User: The target is a DUF5331 domain-containing protein from Cyanobacteriota, possibly just one domain of it.

Target sequence: MNIDQLRRSLKDRWLDYYEENRAWITRLSIWVSCDGQRRPSSSFILGALSTLEPRLIDLLPLIVDLSSHPDRIVVALGLNFDPDQELAQIKQLKADTPKYLPASATPEVKPRRPAEVDEACEGRIRTDRSPRPPR

Starting nanobody: EVQLVESGGGLVQAGGSLRLSCAASGFTVSSNAMGWYRQAPGKQRVVVASILLYDLILYPDSVKGRFTISRDNAKNTVYLQMNSLKPEDTAVYYCAKYITTGGRVFPHWGQGTQVTVSS

A model of the two together, with the target as the first chain:
């Protein structure tokens, strides 16, 4: 088991959980913007995944003691994405092609500009009801 | 008995590089979470690199891109390669082995090695 396999497992479990619970998760005041990605807070994601992926339970005490910010943990685990956009992309790919998408060609793109700093992501998303930016 | 012996510290000019070594005995580095910490005078000891289960590696932003943790399982040794050193990196550097018991993490420390970066 390596980190890439763990990241894929976490993403799959998080997206399954989110899709099944979207109706109420979207109504919580937990949505943040992190490096241009609108998503639930890092604490919510980690809390949900700690019950869904046993291997994360073994890592969390170490990660928490060694990282002072949940946002860095979520980024390191490959979970800093908008789950609505990710699900829509997966659905669109299934409708457009019968063959499965090659896995991830993800570029490890450098994130755009880092606000870095030990920085937490911007916490407050405006509560306009709304519509996601087209991103 | 678990022992960690750090070496490779010294005096270096800003912009230079050093490689620290942590020789371990009494346990296998490949099966344990390991880290490097540093403590500047009058400051708290803080983590600067860690290599965890599943080879998850973490760095704080202050050293990201400049420091690299690695391990050599055949020599049972963990390394910290430090590049582009700045005077702010001056500190005693400690190797740590993590022990997790009851959901809590307890580091076991080496004696440390001094790194001094002159401007």

How does the nanobody sit?

Reply: All structures and binding outcomes here come from evaluating computed models, not from measurement. Numbering runs sequentially along each chain, without an antibody scheme.

The nanobody covers a largely helical, hydrophobic patch. In CDR2, Leu52 rests on target Leu62 and Leu66, Leu53 on target Asp58 and Leu59, and Tyr54 and Leu56 reach the target's N-terminal region. Binder Ala33, Tyr98 and Val105 also surround target Leu62. In the framework, Val47 meets target Leu66, and Asp61 forms a salt bridge with target Arg72.

User: What does L56M/L58W do? Binder Leu56 touches target Ile3, Ile63, Ala76 and Leu77, while binder Leu58 only grazes Ala76.

Reply: The modelled interface improves, and this becomes the baseline. Met56 lies against target Ile3, Leu59, Ile63 and Ala76, and Trp58 reaches target Leu66. The larger ring probably covers more hydrophobic surface, though this step cannot separate the edits.

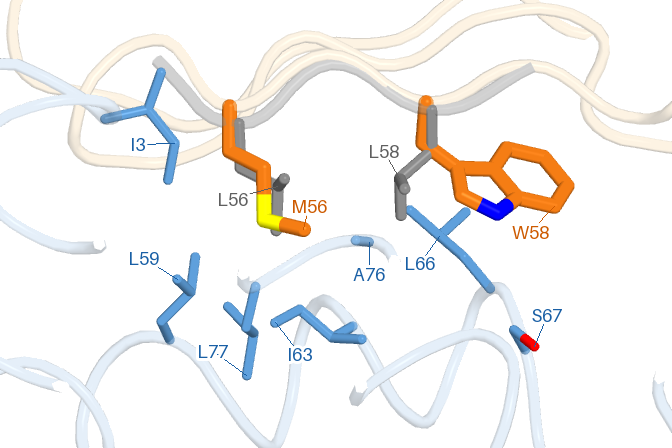
L56M/L58W near target Ile3, Leu59, Ile63 and Leu66, with old side chains gray, new ones orange and target residues blue. Here and below, any dashes link polar atoms that lie close in one sampled model; only those that persist from model to model count as bonds in the text.

User: And S50R/D55G? Ser50 contacts target Leu66, and Asp55 brushes target Ile3.

Reply: The pair is predicted to be very harmful, and no reliable binding arrangement emerges. Arginine may crowd a nonpolar surface, or glycine may loosen CDR2.

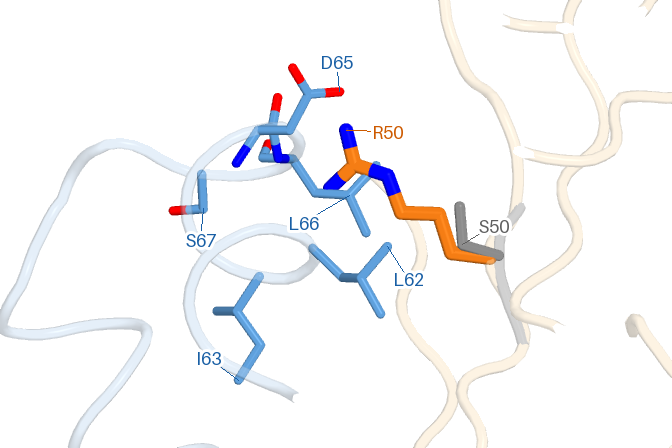
S50R overlaid on the earlier pose, near target Leu62, Asp65 and Leu66.

User: Binder Leu52 now nestles among target Leu59, Leu62, Ile63 and Leu66. How does L52F fare?

Reply: It is a much poorer predicted binder, with no dependable placement on the target. The rigid ring is probably too bulky for the space leucine fills.

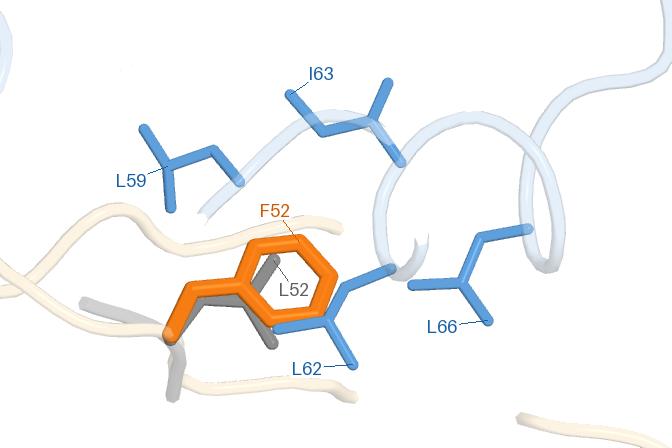
L52F among target Leu59, Leu62, Ile63 and Leu66.

User: What about M56L/W58M? Met56 touches target Ile3, Leu59, Ile63 and Ala76, and Trp58 touches target Leu66.

Reply: This step is computed to be unfavorable. Leu56 loses target Ala76, and Met58 meets target Ile63 instead of Leu66. Binder Tyr98 picks up Leu66, but that may not replace the ring's broad surface.

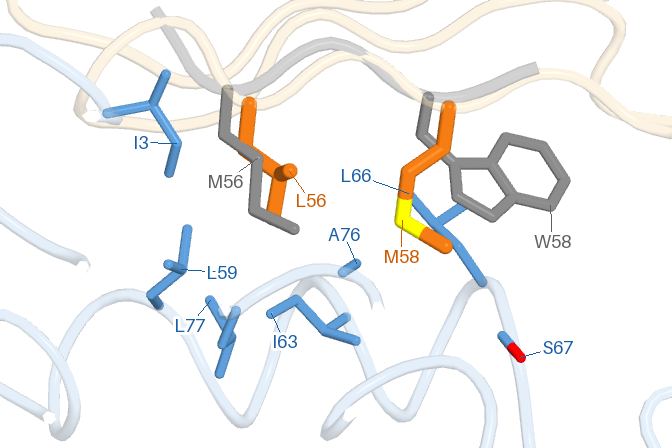
M56L/W58M beside target Ile3, Ile63, Leu66 and Ala76.

User: From those same contacts, what does M56L/W58I do?

Reply: The modelled interface deteriorates. Leu56 contacts target Ile3, Ala76 and Leu77, while Ile58 only skims target Ile63 and Ser68. Binder Leu52 and Leu53 also lose contacts, suggesting that CDR2 sits less snugly.

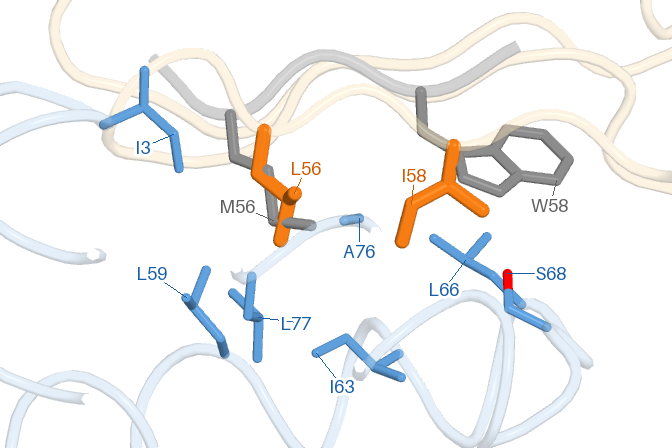
M56L/W58I beside target Ile3, Ile63, Leu66 and Ser68.

User: And L52I/W58Y, changing the leucine in the target's hydrophobic cluster and the tryptophan on target Leu66?

Reply: Predicted binding is far poorer, and the complex has no trustworthy arrangement. Isoleucine branches nearer the backbone and may fit the cluster badly, but tyrosine could also contribute.

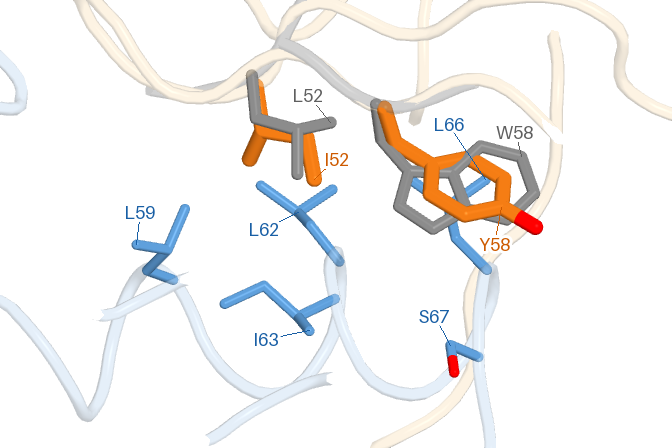
L52I/W58Y overlaid on the earlier pose, near target Leu59, Leu62, Ile63 and Leu66.

User: What happens with M56G, where methionine lies against target Ile3, Leu59, Ile63 and Ala76?

Reply: It is computed to be strongly unfavorable, leaving the nanobody's position uncertain. Glycine presumably leaves a hydrophobic gap and makes the loop more flexible.

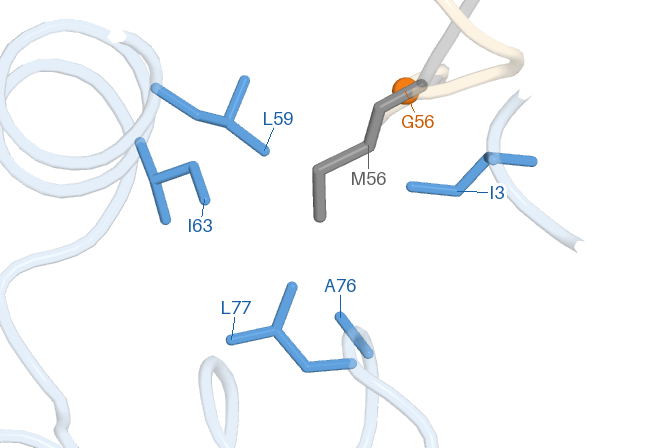
M56G overlaid on the earlier pose, near target Ile3, Leu59, Ile63 and Ala76.

User: Binder Tyr54 touches target Met1, Leu6, Arg55 and Leu59, and its backbone hydrogen-bonds to that of target Ile3. What about Y54L?

Reply: This is a far poorer predicted binder, with no convincing docked arrangement. Leucine could still make a backbone hydrogen bond, so the likelier loss is the ring's reach and flat surface.

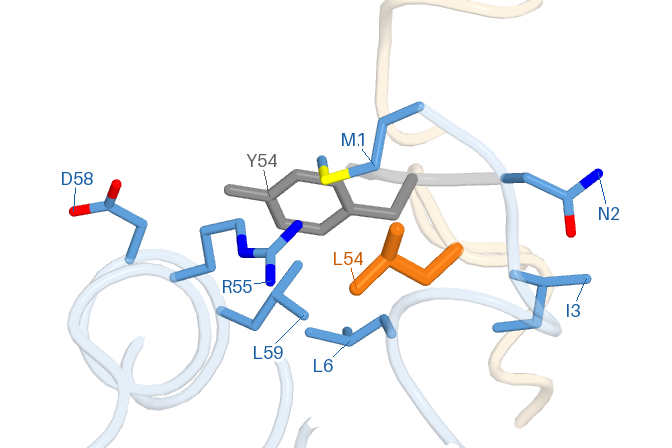
Y54L near target Met1, Ile3, Leu6, Arg55 and Leu59.

User: How about L52W/W58R? Both old residues contact target Leu66, and Leu52 also meets target Leu59, Leu62 and Ile63.

Reply: Together they are predicted to be very harmful, and the binder cannot be placed reliably. Tryptophan may overfill the cluster, while arginine brings charge to a greasy surface.

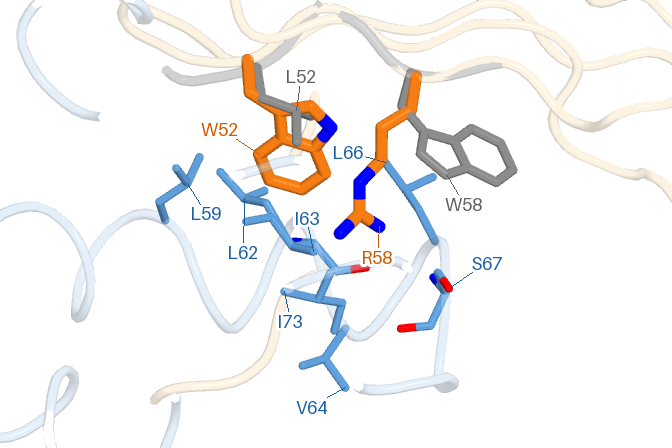
L52W/W58R overlaid on the earlier pose, near target Leu59, Leu62, Ile63 and Leu66.

User: In CDR3, Gly103 just grazes target Pro61. What does G103D do?

Reply: The modelled interface deteriorates sharply. Asp103 finds no lasting partner, and binder Val105 loses target Asp65. The loop may need glycine's flexibility, or the acidic Asp65 may repel the new charge.

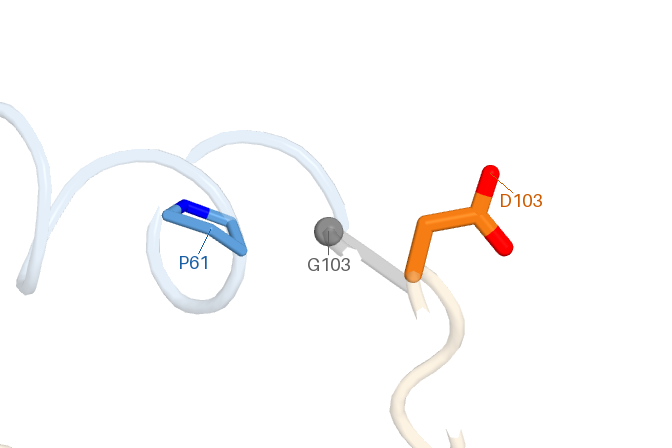
G103D near target Pro61.

User: And Y54D, at the tyrosine lying against the target's N-terminal residues, Arg55 and Leu59?

Reply: The edit is computed to be highly unfavorable, and no credible pose results. Like leucine, aspartate probably cannot replace the aromatic surface, even with target Arg55 as a possible charge partner.

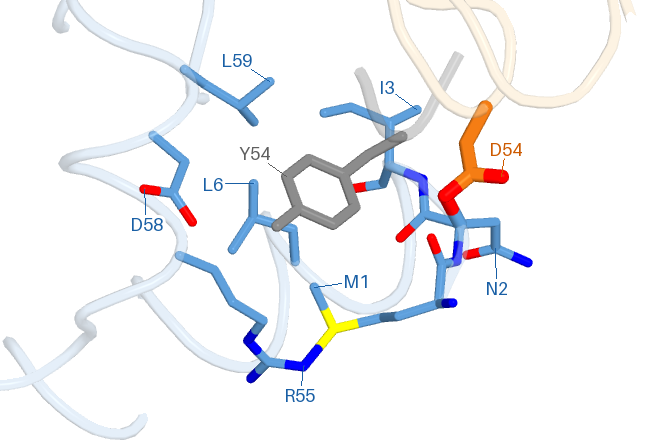
Y54D near target Met1, Ile3, Leu6, Arg55 and Leu59.

User: W58L swaps the tryptophan on target Leu66 for the original leucine. What follows?

Reply: The result is a poorer predicted binder. Leu58 only brushes target Ile63, Ser67 and Ala76. Binder Leu53 regains target Leu59, but binder Leu52 loses target Leu66. Since Met56 stays, this isolates a benefit of Trp58, probably its greater reach.

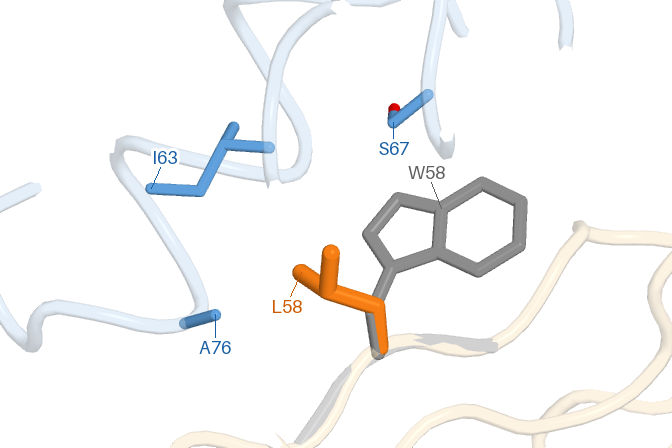
W58L near target Ile63, Ser67 and Ala76, with the old binder overlaid on the new pose.

User: Pro107 in CDR3 has no consistent contact with the target. What about P107K?

Reply: It is predicted to be helpful and joins the baseline. Lys107 forms a salt bridge with target Asp65, and binder Tyr54 gains target Asn2. Pairing charges at the rim of the hydrophobic patch likely explains the gain.

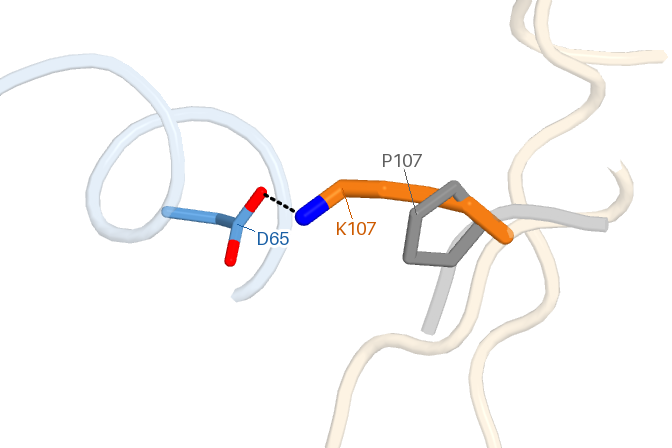
P107K beside target Asp65.

User: What does L52R do amid target Leu59, Leu62, Ile63 and Leu66?

Reply: It gives a much poorer predicted binder. The nanobody adopts a different pose, where Arg52 touches target Leu93 and forms a salt bridge with target Glu86, near the like charge of target Lys11. The original cluster probably cannot accommodate a long, charged side chain.

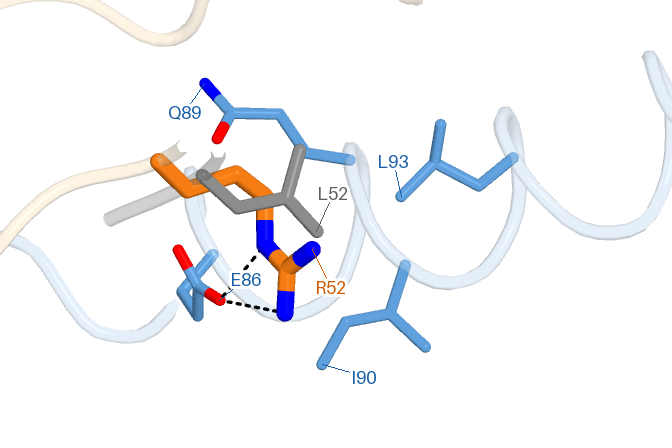
L52R near target Glu86 and Leu93, with the old binder overlaid on the new pose.

User: Binder Tyr59 makes no lasting target contact. How does Y59Q fare?

Reply: This step is computed to be favorable and is carried into the baseline. Gln59 has no regular partner either. Binder Trp58 gains target Ile63, while binder Ser50 loses target Leu66. The effect may be indirect, as the contacts do not clearly explain it.

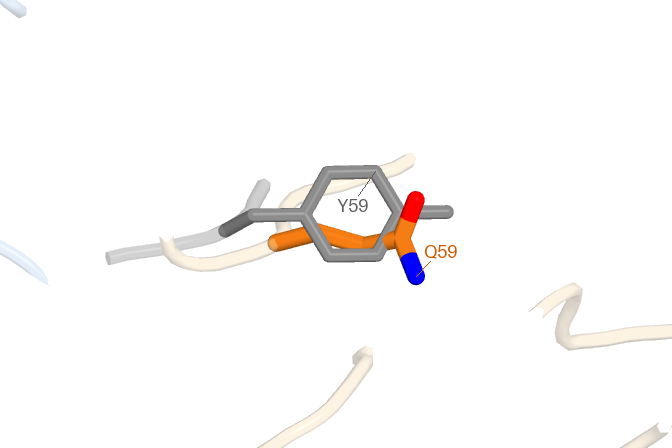
Y59Q, with no target residue close enough to be drawn.

User: And L52V/K107R? Leu52 now contacts target Leu59, Leu62 and Leu66, and Lys107 pairs with target Asp65.

Reply: The combination is predicted to be harmful. Arg107 keeps the salt bridge, but Val52 reaches only target Leu62. Binder Ala33 and Leu53 lose that same leucine, and binder Thr100 loses target Pro61. The shorter valine is the likelier cause, though neither edit is tested alone.

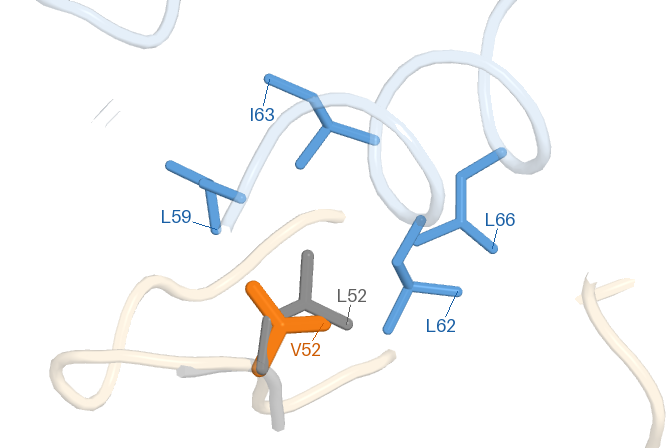
L52V among target Leu59, Leu62, Ile63 and Leu66.

User: Which design comes out best overall?

Reply: The baseline carrying L56M/L58W/Y59Q/P107K is a far better predicted binder than the start, with moderate confidence in its modelled interface.

Its sequence: EVQLVESGGGLVQAGGSLRLSCAASGFTVSSNAMGWYRQAPGKQRVVVASILLYDMIWQPDSVKGRFTISRDNAKNTVYLQMNSLKPEDTAVYYCAKYITTGGRVFKHWGQGTQVTVSS

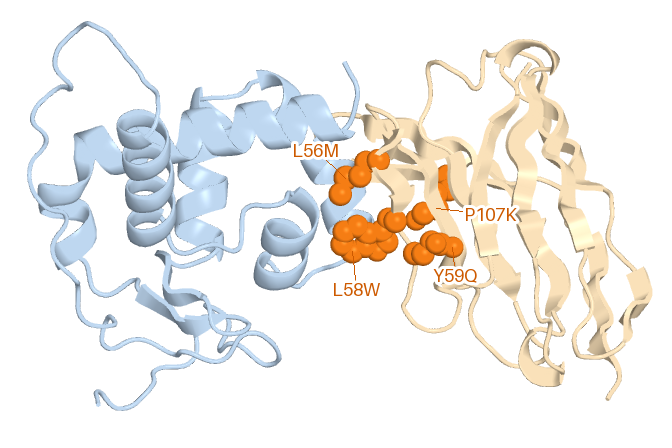
The final complex, with the target pale blue, the binder pale orange and side chains that differ from the start as orange spheres.

User: What does this target want from a binder?

Reply: The predictions favor closely fitted hydrophobic coverage of target Leu59, Leu62, Ile63 and Leu66, led by CDR2. On the binder, that means leucine at 52, tyrosine at 54 against the target's N-terminus, and a broad tryptophan at 58. Position 56 appears to need a substantial nonpolar side chain, though methionine's advantage over leucine is never isolated. At the rim, they favor a positive residue at 107 facing target Asp65 and, for unclear reasons, glutamine over tyrosine at binder position 59.

They argue against changing the size, branching or charge of binder Leu52, removing the rings at 54 or 58, stripping 56 to glycine, replacing Gly103 with aspartate, or combining Arg50 with Gly55.